# Designing a helical binder for Csm2: contacts around a central tyrosine

The most distinctive feature of this site is an exposed tyrosine on the target, which sits among hydrophobic residues and is ringed by lysine, arginine and histidine. The target is the CRISPR protein Csm2 from Cyanophyceae, a small subunit of a type III CRISPR complex. The binder is a 65-residue minibinder.

Target sequence: MLGNIRSLKTPKSLRGYSIRNLVTHTKALGYYLAEQNVKTNQVRKFLDAINRVKAELRQEDSISLDKLEVELQVLKPKLAYAVGRSDKRERPALDSFSQVISAAIDSITRVDLIKTEEDKERFREDFYHLVYLIESVIAYHKAAGGRNQ

Starting design: GEEERREKERFKKEIERLAKELYNRTEPSFLKFIANLGLAVAKQAEKMTIEELKNTANYLKEKLQ

In silico complex, binder last:
């Protein structure tokens, strides 16, 4: 018998998030953003920042995970700043978006544990799920009638 | 109709409860991530299908184990 039956459960990390549920959950967040009049440009700048990190990951021989962690972590105060500048109509949904992205960044940037090639691959998998999450939220925001300006 | 709306409200309240339990744990940021997404589902419950709501509730229960 395996000594850890819990290894049969979905891992408690972004890469282990059920894709079916992630689609449903990002749909809900995108709908919420549209309902509260958050504009696409208010969230797209974070997708642009994530795409810069994505481009760096594709250049594996030049990658520094410490640098990528810093690039991701600096998004958190930018998200908090965007929430602080938002009007009261937008703020609840933008705050939800900010908290989701901030928690996801914290989940994938445990750099004290990123030392081996296996750790780097886990980071890569988690990061691609983060990219998917943001892209999906923006797609559903647009599908729900979200406005660019 | 009315039965479907009542069932969605039941799942919405269950999702809210489960998400608050996840958020109140002192566990890793991943649980806060799931909790925040779950709260978004609850806020949009009337736009979600019963299957989506049920799957969400079951997923949150699984992560509380």
């Amino acid at each position: 018998m395996l000594g850890n039956i819990r290894s049969l459960k979905t891992p408690k990390s972004l890469r282990g998030y059920s894709i079916r549920n992630l689609v449903t959950h990002t749909k809900a967040l995108g709908y919420y953003l549209a309902e509260q009049n958050v504009k696409t440009n208010q969230v797209r700048k974070f997708l642009d920042a994530i795409n810069r990190v994505k481009a760096e990951l594709r250049q594996e021989d030049s990658i520094s995970l410490d640098k990528l962690e810093v690039e991701l972590q600096v998004l958190k105060p930018k998200l908090a700043y965007a929430v602080g500048r938002s009007d009261k109509r937008e703020r609840p949904a933008l705050d939800s978006f900010s908290q989701v992205i901030s928690a996801a960044i914290d989940s994938i940037t445990r750099v004290d544990l990123i030392k081996t090639e296996e750790d780097k691959e886990r980071f890569r998998e988690d990061f691609y799920h983060l990219v998917y999450l943001i892209e999906s939220v923006i797609a559903y925001h647009k599908a729900a009638g979200g406005r660019n300006q | 109709g009315e039965e479907e709306r009542r069932e969605k409200e039941r799942f919405k309240k269950e999702i809210e409860r489960l998400a608050k339990e996840l958020y109140n744990r002192t566990e890793p940021s991943f649980l806060k991530f799931i909790a925040n997404l779950g709260l978004a589902v609850a806020k949009q419950a009337e736009k979600m299908t019963i299957e989506e709501l049920k799957n969400t509730a079951n997923y949150l229960k699984e992560k509380l184990q």

The structures and the binding effects reported here are all computed, not measured, and may be mistaken.

The tyrosine is Y17. In the starting design, F30, F33, I34 and L37 on binder helix 2 pack against it, as does Y59 on helix 3. F33 also reaches target L14, V100 and L133. Further along helix 2, V41 lies on H25 and A28, while Q44 hydrogen-bonds to E35. Around the rim, binder E27 and E52 form salt bridges with target K12 and K27. Each design below is compared with the baseline, meaning the best design so far.

## The acidic rim and the outer face of helix 2

Here E27F + E52N + E62P is examined. In the baseline, loop residue E27 bridges to K12, helix 3 residue E52 packs on T24 and bridges to K27, and E62 only brushes T10. Binding to the target is predicted to be greatly diminished by the set, and the baseline stands. The model gives no reliable placement for the new side chains. A likely factor is that F27 and N52 both remove a negative charge that faces a target lysine.

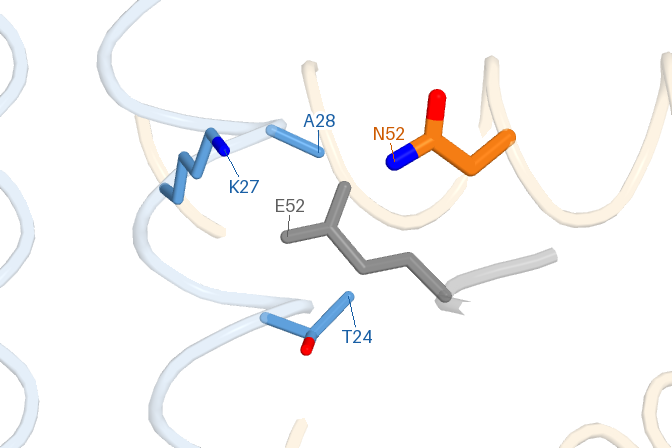
E52N laid onto the earlier design's pose, with the old side chain in gray, the new one in orange and target residues T24, K27 and A28 in blue. These views use one predicted model apiece and draw its polar contacts as dashes; a bond that most other predictions lack is treated as absent in the text.

As for N36Y + K43F, both mutations lie on helix 2, where N36 lightly touches Q99 and V100, and K43 packs on Y32. The binder ends up binding about as well as before, by prediction, so the baseline is kept. Y36 now packs firmly on Q99 and V100, and F43 stays on Y32. Aromatic side chains seem compatible with both spots, without a visible gain.

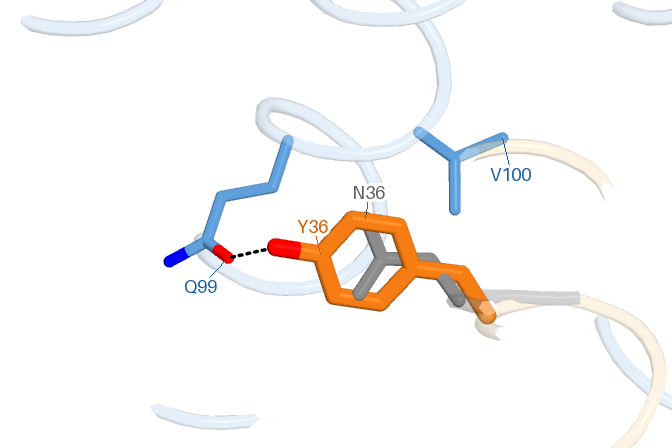
N36Y beside target residues Q99 and V100.

S29I + E52Q + T56L and binding to the target: S29 hydrogen-bonds to the backbone of S107, E52 holds T24 and K27, and T56 packs on H25 and hydrogen-bonds to it. Predicted direction: sharply downward, with no change of baseline. The new contacts cannot be read with confidence. Leucine and isoleucine cannot form the side-chain hydrogen bonds that threonine and serine make here, which may contribute.

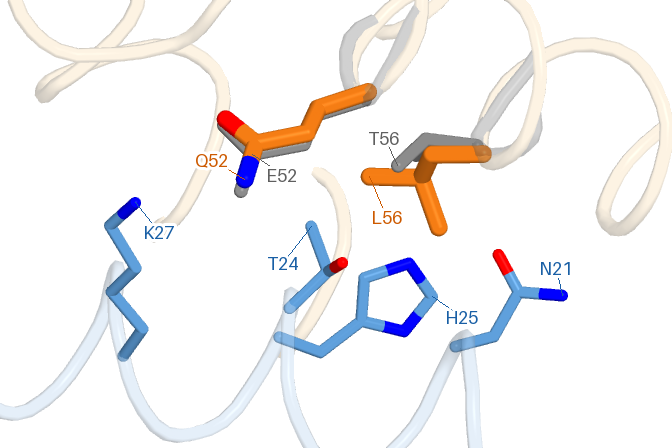
E52Q and T56L laid onto the earlier design's pose, near target residues N21, T24, H25 and K27.

## The middle of helix 2

The next design carries F30Y + V41M + Q44H. F30 packs on K12, S13, L14 and Y17; V41 covers H25 and A28; Q44 packs on A28, Y31 and Y32 and hydrogen-bonds to E35. Against the baseline, the set is predicted to lower affinity for the target by a wide margin, and it is not adopted. Its contacts are not modelled reliably. Methionine is longer than valine and may crowd H25 and A28, but the three effects cannot be separated.

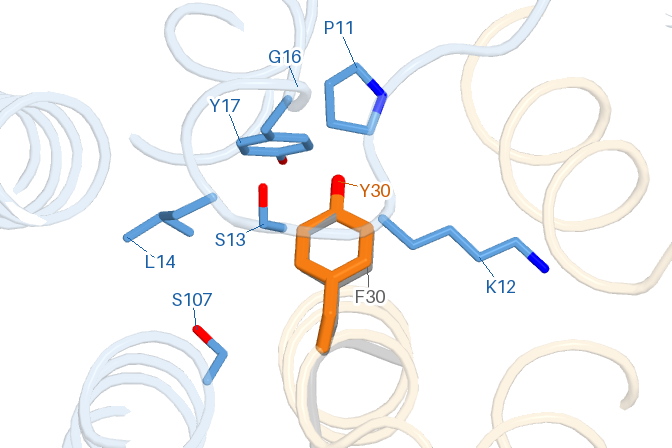
F30Y near target residues P11, K12, S13, L14, G16, Y17 and S107.

V41S + M48H + E52Y alters V41 again, together with loop residue M48, which packs on T24 and A28, and E52, with its bridge to K27. Looking at the three together, the computed binding verdict is strongly unfavorable, and the baseline remains. No dependable contacts emerge for the replacements. Tyrosine at position 52 cannot supply the negative charge that K27 meets in the baseline, which is one plausible cost among several.

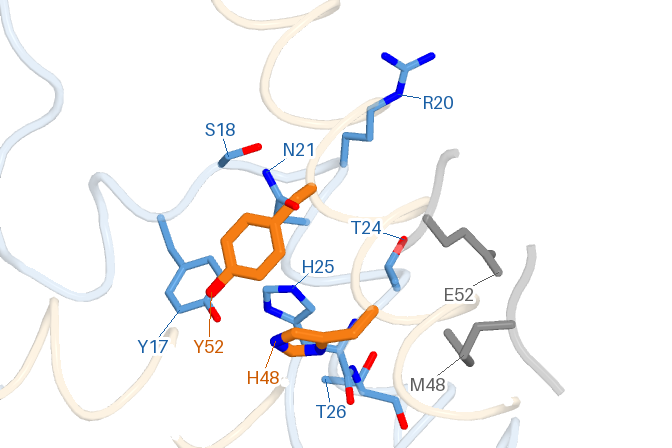
E52Y and M48H laid onto the earlier design's pose, near target residues Y17, S18, R20, N21, T24, H25 and T26.

V41W tests position 41 alone, where valine packs on H25 and A28. Assuming the binder acquires this mutation, the complex with the target is predicted to be much less stable, so valine stays. The position of W41 is too uncertain to interpret. Its bulk is the likely problem, since tryptophan is far larger than the valine that fits here.

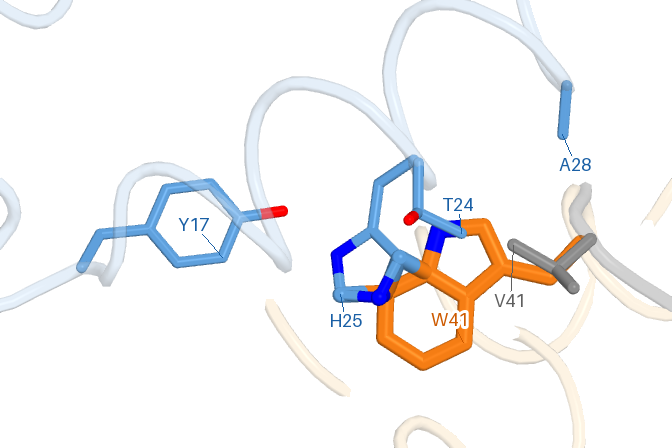
V41W near target residues Y17, T24, H25 and A28.

## The end of helix 3 and the L37 pocket

Here K63Q is examined, a single mutation near the end of helix 3, where the lysine side chain hydrogen-bonds to the backbone of T10. Binding to the target is predicted to be greatly enhanced by it, and K63Q enters the baseline. Q63 makes only light contact with K12. Elsewhere, S29 and Y59 lose their hydrogen bonds to the backbones of S107 and S18, though S29 now packs on S107. The contact changes alone do not explain the gain; removing a positive charge close to K12 may ease repulsion.

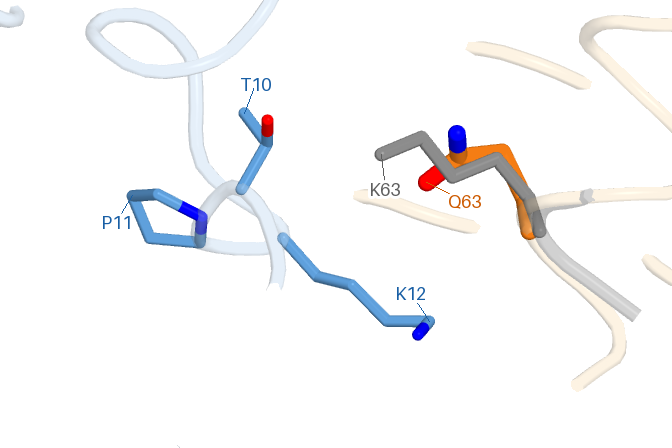
K63Q near target residues T10, P11 and K12.

As for L37F + E51V + E52Q, L37 packs on Y17, H25 and V100, E51 has no steady target contact, and E52 keeps its place on T24 and K27. The binder is predicted to end up binding far worse, and the baseline is unchanged. The new side chains cannot be placed with confidence. Phenylalanine is bulkier than leucine and may not fit the same space, although the loss of charge at position 52 is an equally open explanation.

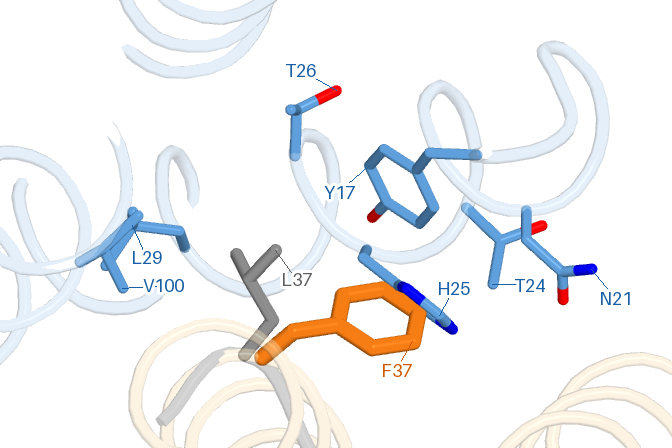
L37F laid onto the earlier design's pose, near target residues Y17, N21, T24, H25, T26, L29 and V100.

S29I + L37R + E62A and binding to the target: S29 packs on D106 and S107, L37 fills its place against Y17, H25 and V100, and E62 lightly touches K12. Predicted direction: steeply downward, leaving the baseline in place. The resulting contacts are unresolved. Arginine brings a positive charge to a largely hydrophobic spot, a probable penalty, though not one this set isolates.

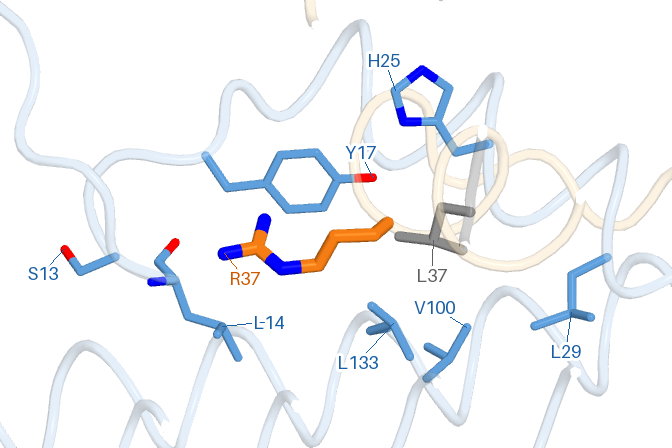
L37R laid onto the earlier design's pose, near target residues S13, L14, Y17, H25, L29, V100 and L133.

K47F + Y59A pairs K47, which packs on Y31, with Y59, which packs on Y17, N21 and H25. Against the baseline, the pair is predicted to lower affinity for the target severely, and it is set aside. This time the contacts are visible. F47 finds no lasting partner, and A59 merely grazes N21. F33 also loses Y17, A40 loses L29 and M48 loses T24, while F30 gains packing on P11 and Q63 a hydrogen bond to its backbone. Alanine is probably too small to replace the aromatic packing of Y59.

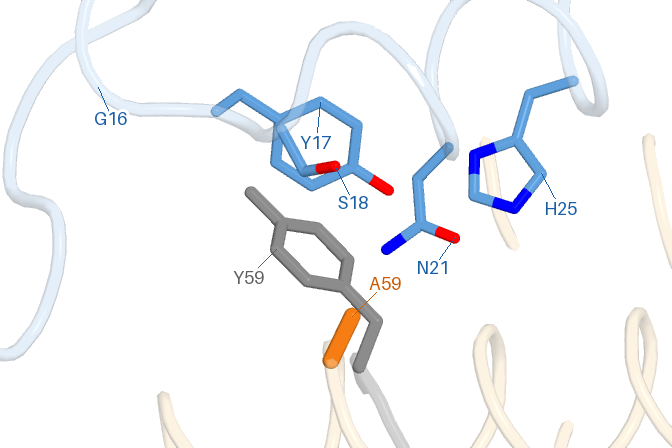
Y59A near target residues G16, Y17, S18, N21 and H25.

## The V100 face and the end of helix 2

N36I + M48L combines N36, now packing on Q99 and V100, with M48, which packs on T24, K27 and A28. Looking at the pair, the computed binding verdict is favorable, and both mutations join the baseline. I36 packs on S96 as well as Q99 and V100. L48 has looser contact with K27, A28 and Y31. L37 gains L29, A40 gains A28, and Y59 recovers its hydrogen bond to the backbone of S18. Isoleucine suits V100 better than a polar asparagine would, but the pair does not show which mutation matters more.

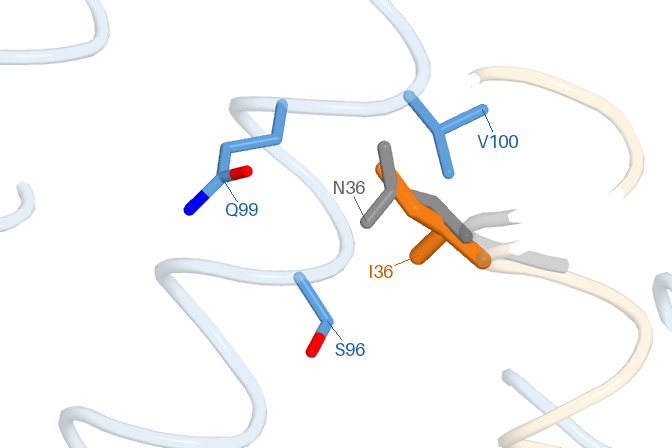
N36I near target residues S96, Q99 and V100.

K47R exchanges one long basic side chain for another where K47 packs on Y31. Assuming the binder acquires it, the complex with the target is predicted to be about as stable as before, and lysine is retained. R47 packs on Y31 too. Similar length and the same charge probably account for the small effect.

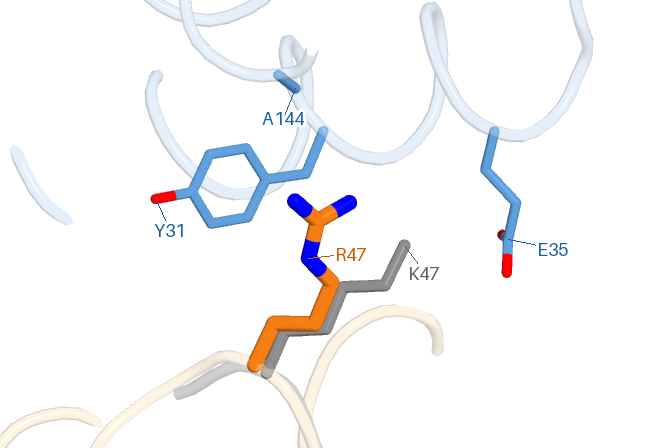
K47R near target residues Y31, E35 and A144.

## The R20 edge and the start of helix 2

Here P28N + F33L + N55D is examined. Loop residue P28 has no steady contact, F33 packs on L14, Y17, V100, A104 and L133, and N55 on helix 3 lightly touches R20 and N21. Binding to the target is predicted to be enhanced by the set, which becomes part of the baseline. N28 grazes K12, L33 keeps V100, A104 and L133 but leaves L14 and Y17, and D55 forms a salt bridge with R20. Y59 also gains H25 and Q63 a hydrogen bond to K12, while A40 loses A28. Opposite charges suit D55 and R20, but the source of the gain remains unresolved.

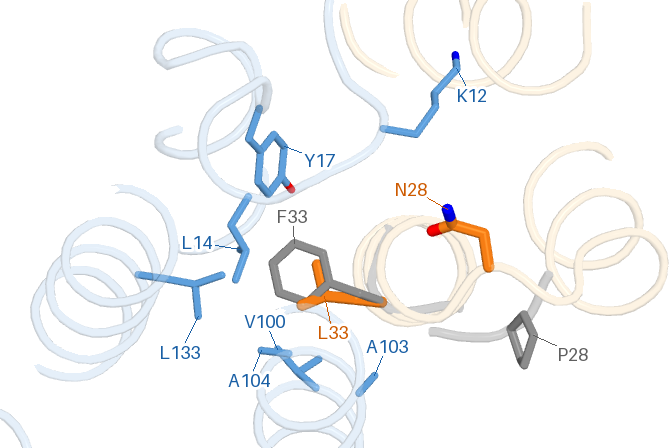
F33L and P28N near target residues K12, L14, Y17, V100, A103, A104 and L133.

As for F30L + Q44R + Q63A, F30 packs on K12, S13, L14 and Y17, Q44 spans A28, Y31 and Y32 with a hydrogen bond to E35, and Q63 hydrogen-bonds to K12. The binder is predicted to end up binding about as well as before, so the baseline holds. L30 exchanges Y17 for P11, R44 packs on Y31, Y32 and E35, and the backbones of A63 and E62 hydrogen-bond to T10. I34 and Y59 gain P11, while L33 loses L133. Leucine stays hydrophobic at position 30, which may help to limit the cost.

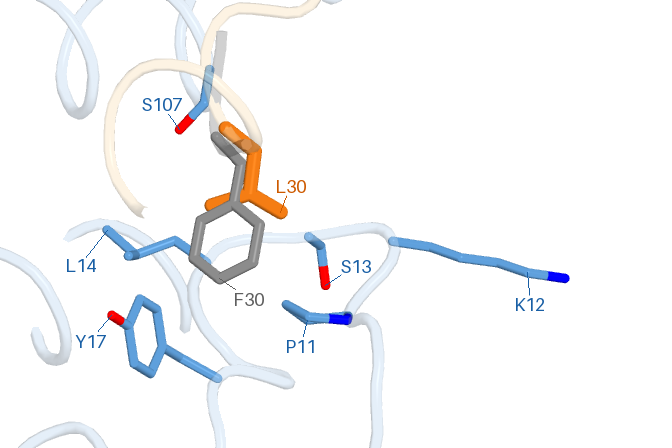
F30L near target residues P11, K12, S13, L14, Y17 and S107.

L37D + Y59F and binding to the target: L37 packs on Y17, H25, L29 and V100, while Y59 packs on Y17, S18, N21 and H25 and hydrogen-bonds to the backbone of S18. Predicted direction: strongly downward, and neither mutation is kept. The model offers no trustworthy contacts for either residue. A charged aspartate beside L29 and V100 is a likely source of trouble, but the share due to Y59F is unknown.

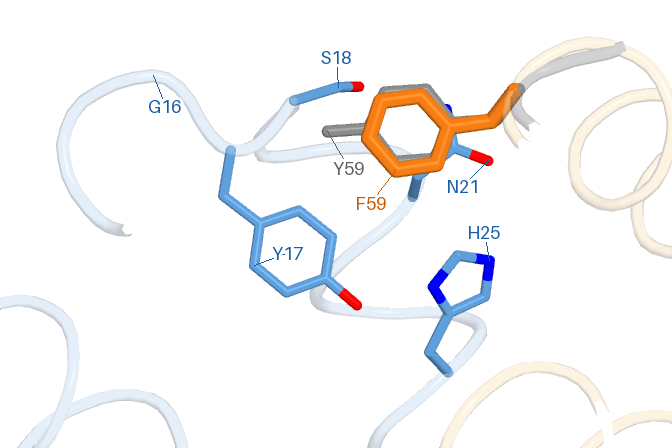
Y59F laid onto the earlier design's pose, near target residues G16, Y17, S18, N21 and H25.

D55Q tests the salt bridge to R20 by itself. Against the baseline, this mutation is predicted to keep affinity for the target at about the same level, and aspartate stays. Q55 packs on R20 and N21 and hydrogen-bonds to T24 and to the backbone of R20, while Y59 loses its contacts with S18. Polar contacts appear able to stand in for the charge pair.

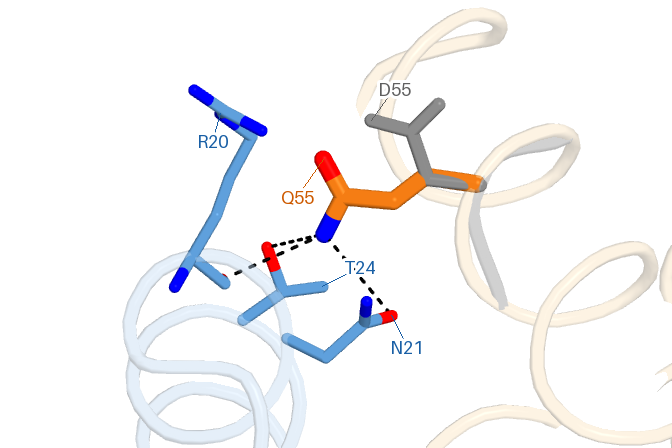
D55Q near target residues R20, N21 and T24.

D55E keeps the acid at the same position but lengthens it. Looking at this mutation, the computed binding verdict is neutral, and D55 remains in the baseline. E55 both packs on R20 and forms a salt bridge with it. The preserved negative charge fits the lack of change.

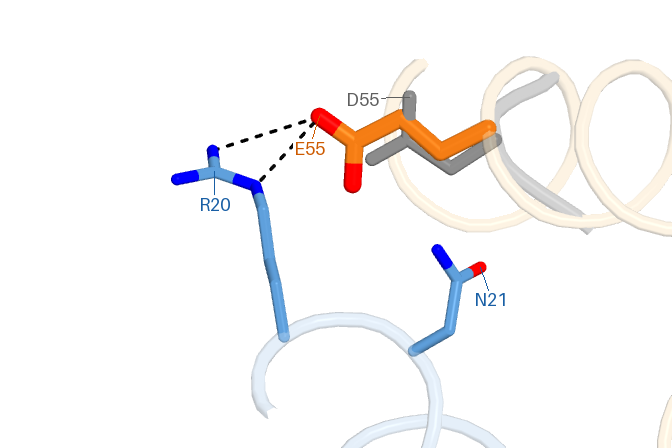
D55E near target residues R20 and N21.

## The turn into helix 3, and A40

I34V + K43E + L48Y alters I34, which packs on Y17, K43, which packs on Y32, and L48, which packs on K27. Assuming the binder acquires all three, the complex with the target is predicted to be far less stable, and the baseline is unchanged. V34 stays on Y17, and E43 barely reaches Y32. Y48 packs on T24, K27 and A28 and hydrogen-bonds to the backbones of T24 and A28. K47 gains a salt bridge with E35, and the backbone of Q63 hydrogen-bonds to K12. Q44 loses Y32, and Y59 loses S18. These mixed changes do not explain so large a drop.

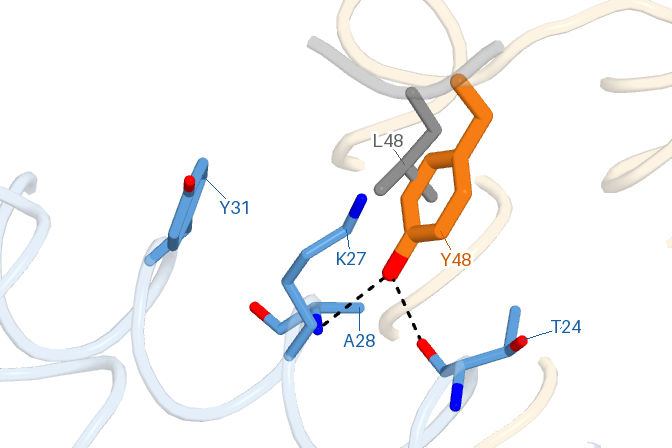
L48Y near target residues T24, K27, A28 and Y31.

Here A40T + D55A is examined, with A40 packing on L29 and D55 bridged to R20. Binding to the target is predicted to be essentially unaffected by the pair, so neither is adopted. T40 packs on A28, L29 and Y32, while A55 only grazes N21. K47 gains a salt bridge with E35, but L33 loses L133, I36 loses S96, and Y59 loses S18. The added packing of T40 may offset the lost salt bridge.

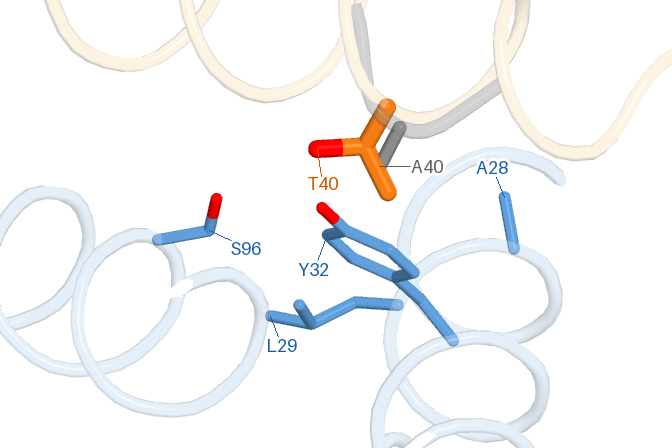
A40T near target residues A28, L29, Y32 and S96.

## What this target wants from a binder

The best design carries P28N, F33L, N36I, M48L, N55D and K63Q, and its predicted binding is far better than that of the starting design.

Final design: GEEERREKERFKKEIERLAKELYNRTENSFLKLIAILGLAVAKQAEKLTIEELKDTANYLKEQLQ

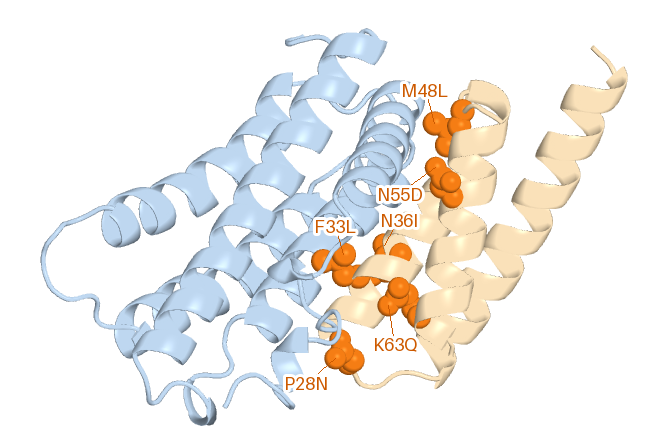
The whole final complex, with the target in pale blue, the binder in pale orange and the side chains that differ from the start shown as orange spheres.

The predictions favor a hydrophobic strip along helix 2, laid against Y17, L29 and V100. Position 37 calls for leucine: phenylalanine, arginine and aspartate all appear in sets that lose heavily, though never alone. Position 41 favors valine, with tryptophan clearly too much on its own and methionine and serine present only in losing sets. Isoleucine at 36 and leucine at 33 suit the V100 side, although each arrived with other mutations. Position 30 seems to tolerate leucine.

On helix 3, the predictions favor keeping Y59 as a broad aromatic contact with Y17 and H25, and E52 as the partner of K27. Every set that changes either one loses badly, but none isolates it. The same caution applies to T56, which hydrogen-bonds to H25. Position 55 is forgiving: the acid pairs sensibly with R20, yet glutamine and glutamate perform alike, so the salt bridge looks helpful at most. At position 47, lysine and arginine are interchangeable.

The clearest single lesson is at position 63, where an uncharged glutamine is strongly preferred to lysine near K12. The predictions therefore advise against adding positive charge beside the target's basic rim, charged groups in the L37 pocket, and oversized side chains at position 41.